Designing a nanobody against a DUF2441 domain-containing protein from Niallia

Target sequence: MSEEYFHVSRDDLKIGSILEAKYGQIIQDSRYFMFNDLNYSQYLKEMIIEEERVQSFPKIPSRLKCIYVVDSIELAKKYLKEFNKEFIYRVKITDGIIHKVDMKWMDYNRQSLENIREIARRYFSGQTIGQDTFIECLVEGTVVIENKIYI

Starting nanobody, numbered sequentially along the chain: QVQLQESGGGLVQAGGSLRLSCTASGRTFSTYSMGWFRQAPGKDREFVAAIDGKGTVLDNAGSVKGRFTISRDNAKNTVYLQMNSLKPEDTAVYYCAADYLDYRDPSDVDLYWGQGTQVTVSS

Structure prediction before any mutation:
């Protein structure tokens, strides 16, 4: 069977549209979130994570420039419920690198800088956390909406 | 998609009050955090105040603390900025912003801006 990829969205997306890498653009917009302590803290954490990627895994897609998808309908349904989303789409990935990571590594609270760097290394290496693993796909490439999945 | 429209700007004398409104259309308003920003001529856009989807005030800029109050009415899809004790330094274009940013969910984030409404405070 061919490998299938899914995007979970709060928006009703047009078939054939190309997904944009919005996360990195929004989190790095200092005019918008620099003055919110939670957003600022996460921005700093993401800068440390990206620094470690550049140093240790420079060929792996950046969290700040990639598209996020999942590789199973079961994960898409879990994601939709957990984050109160509305739609699941099957997507086609062209001209790109796909790297699978365990998103649960990013569920950390208050860590030293070295621990954040170590978490980033485990995350980008593709290591799973084991318990409560949730695989996401980092895509550096073109991701196109193929069709809506009705559930 | 969310579209934002500010209103309520205008000319007011120092010491006066003004209430800005920002009405959102499109997706469920209550899932968005809302914020007010302002930009004076020749300056960078600066943060004024923010409120989460449940109505909890997230922050206020130090320069407006005690004078400006952010609030929202989810039934009307509207966020407000009550501006009291206005000063000439408050003269700026005021922008409404809508944000959905859950750092556990980078796959689906939103950031929208309104067109802005001019506030001019005369001395």
């Amino acid at each position: 069977m061919s490998e299938e990829y899914f995007h979970v969205s709060r928006d009703d997306l047009k078939i054939g549209s190309i997904l944009e890498a919005k996360y990195g653009q929004i989190i790095q917009d200092s005019r918008y979130f620099m003055f919110n302590d939670l957003n600022y803290s996460q921005y700093l954490k993401e800068m440390i994570i990206e620094e470690e990627r550049v140093q240790s895994f420079p060929k792996i897609p950046s969290r700040l420039k990639c598209i996020y998808v999942v590789d199973s309908i079961e994960l898409a349904k879990k994601y939709l419920k957990e984050f109160n989303k509305e739609f699941i789409y099957r997507v086609k990935i062209t001209d790109g690198i796909i790297h699978k990571v365990d998103m649960k590594w990013m569920d950390y609270n208050r860590q030293s800088l070295e621990n954040i760097r170590e978490i980033a290394r485990r995350y980008f290496s593709g290591q799973t956390i084991g318990q409560d693993t949730f695989i996401e796909c980092l895509v550096e490439g073109t991701v196109v909406i193929e069709n809506k999945i009705y559930i | 998609q969310v579209q934002l429209q500010e209103s309520g700007g205008g000319l007011v004398q120092a010491g006066g009050s003004l209430r800005l409104s920002c009405t959102a259309s499109g997706r469920t308003f209550s899932t968005y955090s809302m914020g007010w920003f302002r930009q004076a001529p020749g300056k960078d856009r600066e943060f004024v105040a923010a409120i989460d989807g449940k109505g909890t005030v997230l922050d206020n800029a130090g320069s407006v603390k005690g004078r400006f109050t952010i609030s929202r009415d989810n039934a009307k899809n509207t966020v407000y900025l009550q501006m009291n004790s206005l000063k000439p330094e408050d003269t700026a274009v005021y922008y409404c912003a809508a944000d959905y940013l859950d750092y556990r969910d980078p796959s689906d984030v939103d950031l929208y801006w309104g067109q802005g409404t001019q506030v001019t405070v005369s001395s």

All structures and outcomes here are computed predictions, and none has been tested experimentally.

1. The first candidate has leucine in place of Tyr100 and threonine in place of Leu111, both in CDR3. Predicted affinity turns out lower. Originally, Tyr100 lies against target Arg10, and Leu111 against target Ile26 and Tyr32. The candidate cannot be placed reliably on the target. Both changes remove nonpolar surface, but either could be responsible.

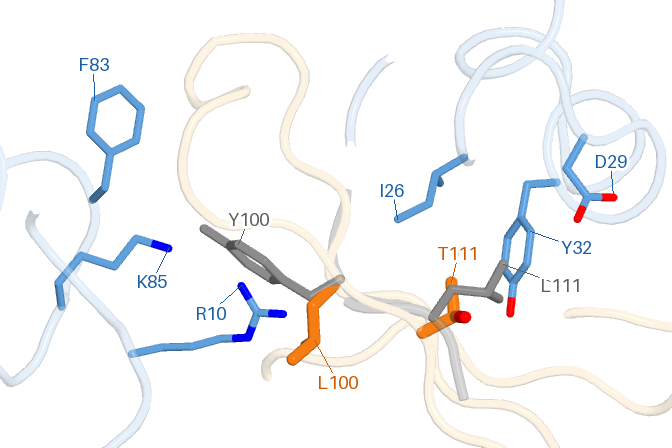
Leu100 and Thr111 near target Arg10, Ile26 and Tyr32, with old side chains gray, new ones orange and target residues blue. The close-ups each come from a single predicted structure, whose polar contacts are dashed; the discussion ignores those that don't recur across predictions.

2. Given tryptophan in place of both Leu101 and Leu111, the nanobody is expected to fall short of the best design so far, still the starting one. Leu101 had rested on target Tyr23, and Leu111 on target Ile26 and Tyr32. No dependable binding geometry emerges, perhaps because the large rings crowd this helical surface.

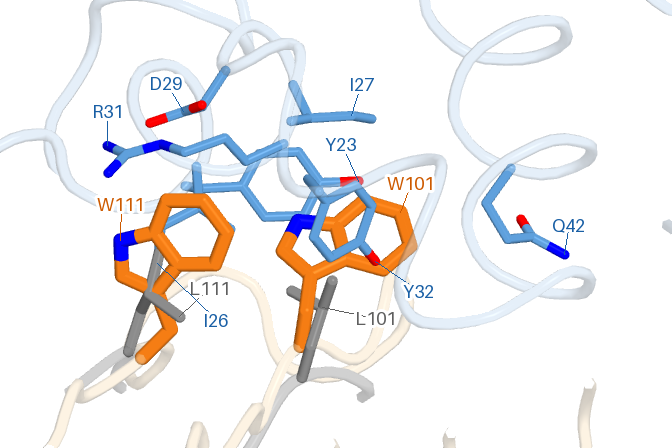
Trp101 and Trp111 with target Tyr23, Ile26 and Tyr32.

3. Threonine in place of Tyr103, with arginine in place of Asp110, is predicted to bind more weakly. Tyr103 had contacted target Gln42, while Asp110 formed salt bridges with target Arg10 and Lys22. The new arrangement is uncertain, but arginine would plausibly turn that attraction into repulsion.

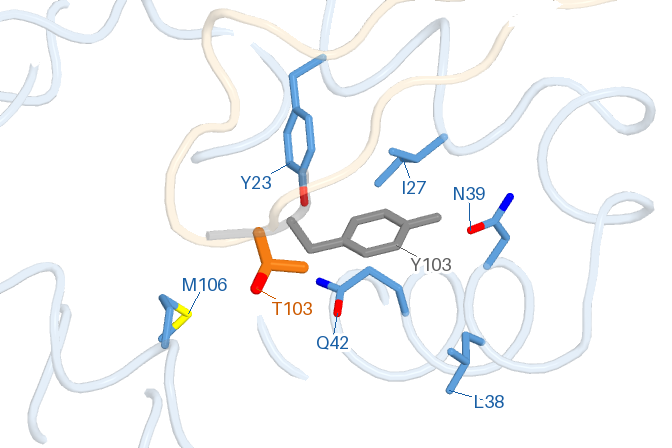
Thr103 with target Leu38, Asn39 and Gln42.

4. The form with lysine in place of Asp105 and tyrosine in place of Asp108 performs worse in the prediction. Both aspartates had paired with target Lys85. Asp105 also hydrogen-bonded to target Tyr79, and Asp108 to the backbone of target Arg10. The candidate finds no convincing placement, probably because this positive patch has lost its acidic partners.

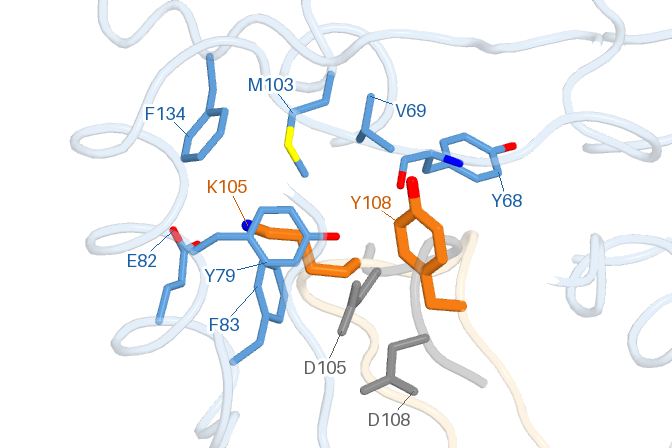
Lys105 and Tyr108, laid onto the earlier design's pose, with target Tyr68, Tyr79 and Phe83.

5. Threonine in place of Tyr103, now alone, is worth a look because it leaves predicted binding about the same. Packing on target Gln42 gives way to a backbone hydrogen bond with target Arg63. The ring appears dispensable, which points to Arg110 as the problem in candidate 3. The starting design stays.

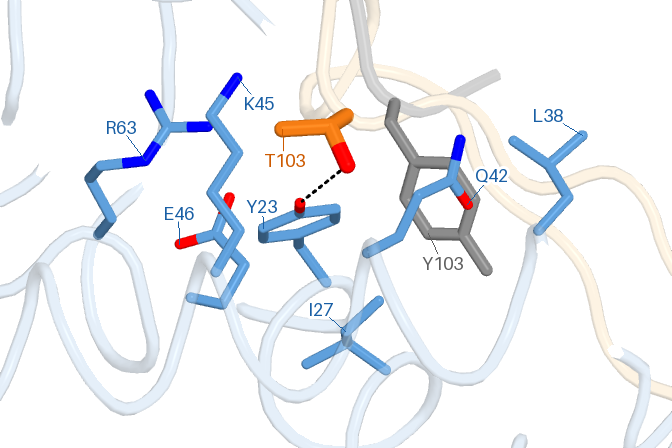
Thr103 with target Gln42 and Arg63.

6. With histidine in place of Tyr103 and methionine in place of Pro106, computed affinity is lower. Pro106 had sat against target Tyr23 and Tyr68, and the new contacts cannot be assigned with confidence. Since position 103 tolerates threonine, suspicion falls on losing proline, whose rigid ring may shape CDR3, although histidine is not cleared.

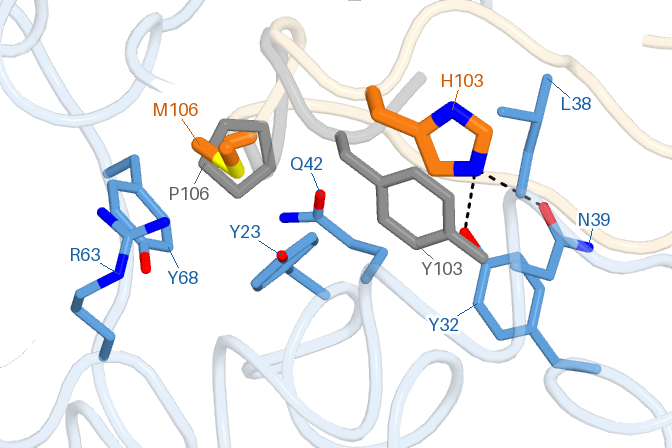
His103 and Met106 with target Tyr23, Gln42 and Tyr68.

7. Given isoleucine in place of Val57 and leucine in place of Asp99, the candidate is expected to surpass the starting design. Position 57, in CDR2, makes no lasting target contact either way. In CDR3, Asp99 had touched target Tyr32, and leucine reaches Phe35 as well. A hydrocarbon probably suits these rings better than a charge, though neither change is tried alone. Both carry forward.

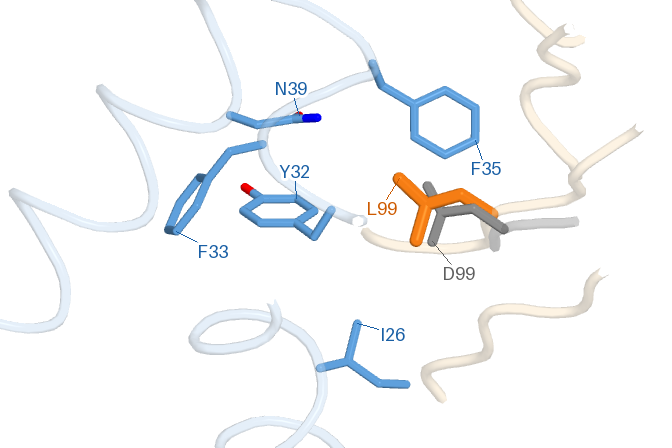
Leu99 with target Tyr32 and Phe35.

8. Glutamate in place of Thr31, with isoleucine in place of Leu111, versus the best design so far: stronger predicted binding. Leu111 by now only grazes target Ile26 and Tyr32, whereas isoleucine settles against both, perhaps because its branching fits better. CDR1 position 31 trades a faint contact with target Arg10 for one with Asn84, and binder Asp110 loses its salt bridge to Arg10. The credit cannot be divided, and both changes are kept.

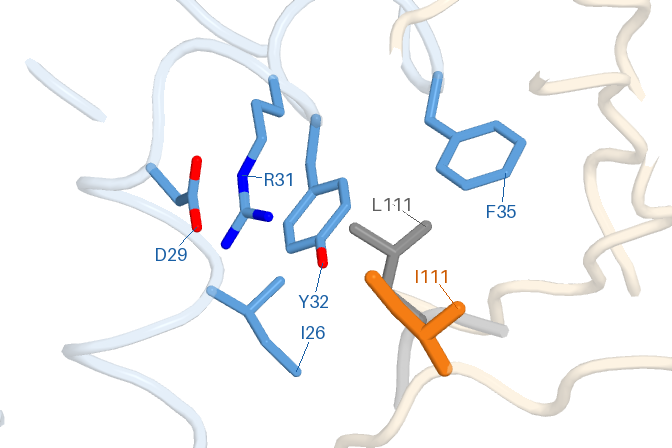
Ile111 with target Ile26, Tyr32 and Phe35.

9. The form with glycine in place of Ser107 is predicted to perform better than the best design so far. Serine had leaned on target Tyr68, while glycine only brushes Tyr68 and His7. These contacts do not explain the gain, though glycine may let CDR3 turn with less strain. It is kept.

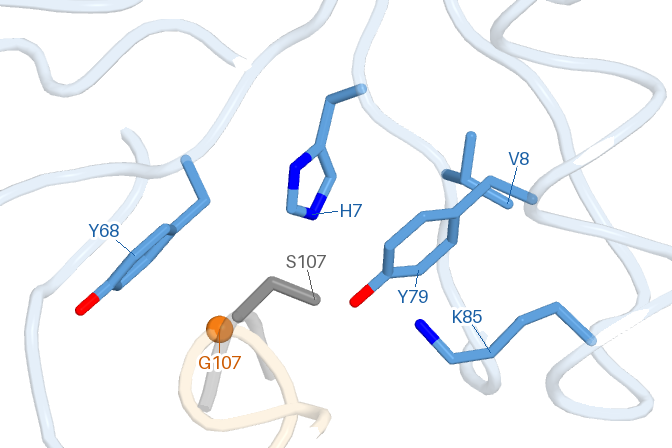
Gly107 with target His7 and Tyr68.

10. Glutamate in place of binder Tyr32, with leucine in place of Val109, is instructive because it severely impairs predicted binding. The CDR1 tyrosine had hydrogen-bonded to target Arg10, whereas glutamate finds no steady partner. Leucine meets target Tyr23 and Ile26 just as valine did, and binder Arg27 loses its links to target Asn84 and Glu86. Losing tyrosine may unsettle CDR1, but leucine's extra bulk could also matter.

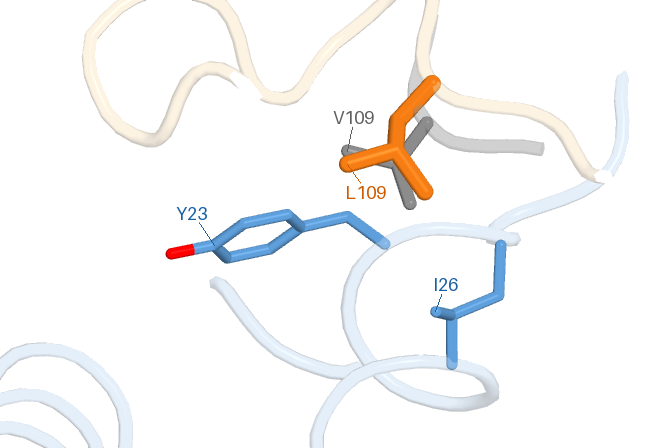
Leu109 with target Tyr23 and Ile26.

11. Computed affinity with asparagine in place of Asp102 and proline in place of Asp105 turns out far lower. Asn102 sits more closely on target Phe83, but position 105 gives up its bonds to target Tyr79 and Lys85 and meets Asp107 instead, as the nanobody shifts. As in candidate 4, removing Asp105 is a likely cause, though again it is not isolated.

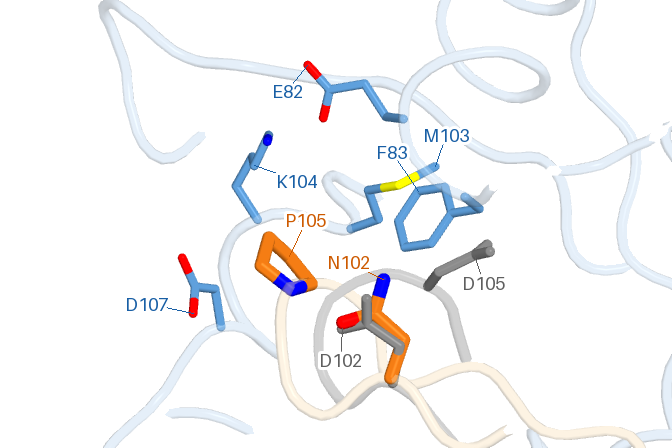
Asn102 and Pro105 with target Phe83 and Asp107, the old binder laid onto the new pose.

12. Given asparagine in place of Thr28, the candidate is expected to roughly equal the best design so far. Threonine had no consistent partner, and asparagine merely skims target Arg10 and Asn84, while neighboring binder Arg27 loses contact with both. The small gains and losses in CDR1 may cancel, and the change is not kept.

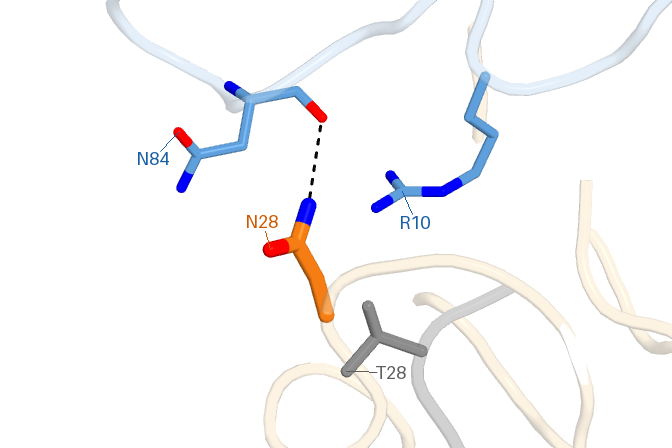
Asn28 with target Arg10 and Asn84.

13. Phenylalanine in place of Tyr103, with leucine in place of Tyr112, versus the best design so far: weaker predicted binding. Phe103 lies against target Tyr23, Ile27, Leu38, Gln42 and Glu46, but lacks the backbone hydrogen bond to Arg63 that Tyr103 now makes. Tyr112 had hydrogen-bonded to target Asp11, and leucine, with no hydroxyl, loses contact. Either loss may outweigh the broader packing.

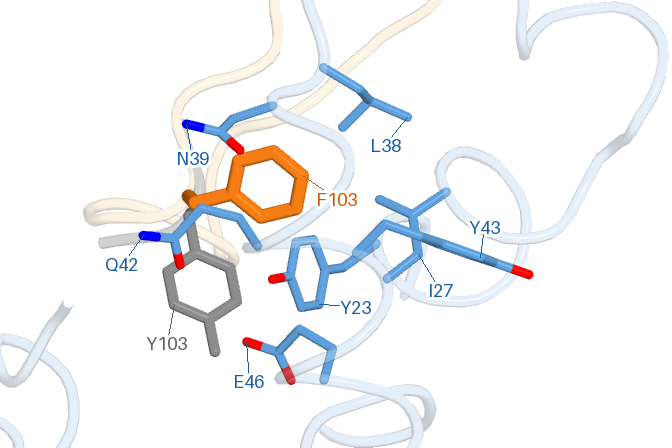
Phe103 with target Tyr23, Ile27, Leu38, Gln42 and Glu46.

14. The form with glycine in place of Asp59 performs better in the prediction. This CDR2 aspartate had pressed on target Met34, which glycine scarcely reaches, and binder Leu101 loses contact with target Tyr23. Less contact does not itself explain a gain, but removing a charge beside nonpolar methionine may help. The change carries forward.

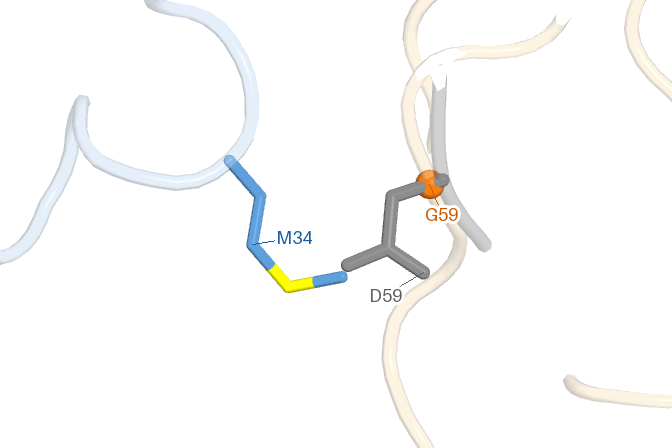
Gly59 with target Met34.

15. Leucine in place of Glu31 deserves attention because it greatly weakens predicted binding. In the best design so far, Glu31 has come to form a salt bridge with target Arg10. Leucine only grazes Arg10 and Asn84, and a new bridge from binder Asp108 to Arg10 does not appear to compensate. This single change suggests that the negative charge at 31 matters, and glutamate stays.

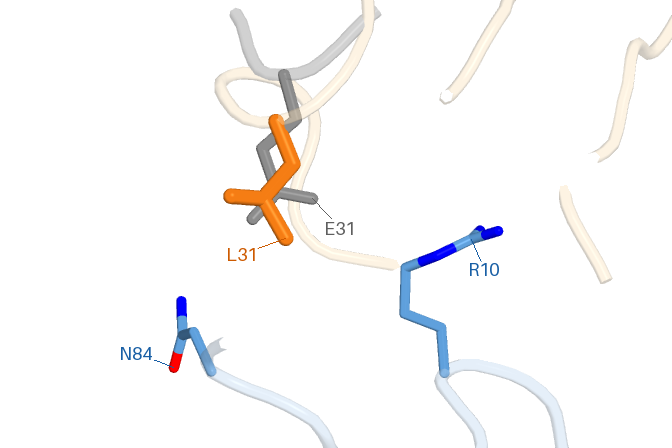
Leu31 with target Arg10 and Asn84.

The best design overall is candidate 14, carrying Glu31, Ile57, Gly59, Leu99, Gly107 and Ile111. It is predicted to bind far better than the start, with a confidently modelled interface.

Final sequence: QVQLQESGGGLVQAGGSLRLSCTASGRTFSEYSMGWFRQAPGKDREFVAAIDGKGTILGNAGSVKGRFTISRDNAKNTVYLQMNSLKPEDTAVYYCAALYLDYRDPGDVDIYWGQGTQVTVSS

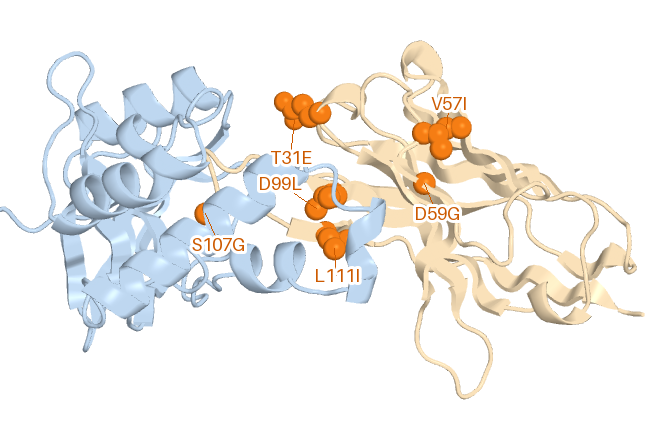
The final complex, target pale blue and nanobody pale orange, with side chains that differ from the start as orange spheres.

The predictions favor acidic side chains facing this target's positive ones: binder Glu31 at Arg10, Asp105 and Asp108 at Lys85, and Asp110 at Lys22. They also favor keeping binder Tyr32 and Tyr112, which hydrogen-bond to target Arg10 and Asp11, respectively.

On the nonpolar surface, they favor medium-sized hydrocarbon side chains: binder Leu99 on target Phe35, Ile111 on Ile26, Tyr32 and Phe35, Val109 on Tyr23 and Ile26, and Pro106 on Tyr23 and Tyr68. Glycine suits binder positions 59 and 107, while 28 and 103 show some tolerance.

The predictions argue against removing or reversing the interface acids, losing the hydrogen-bonding tyrosines, and putting tryptophans at 101 and 111. The evidence is firmest for Glu31, Gly59 and Gly107, each examined through a single change, while the other preferences are inferred from paired changes and contacts.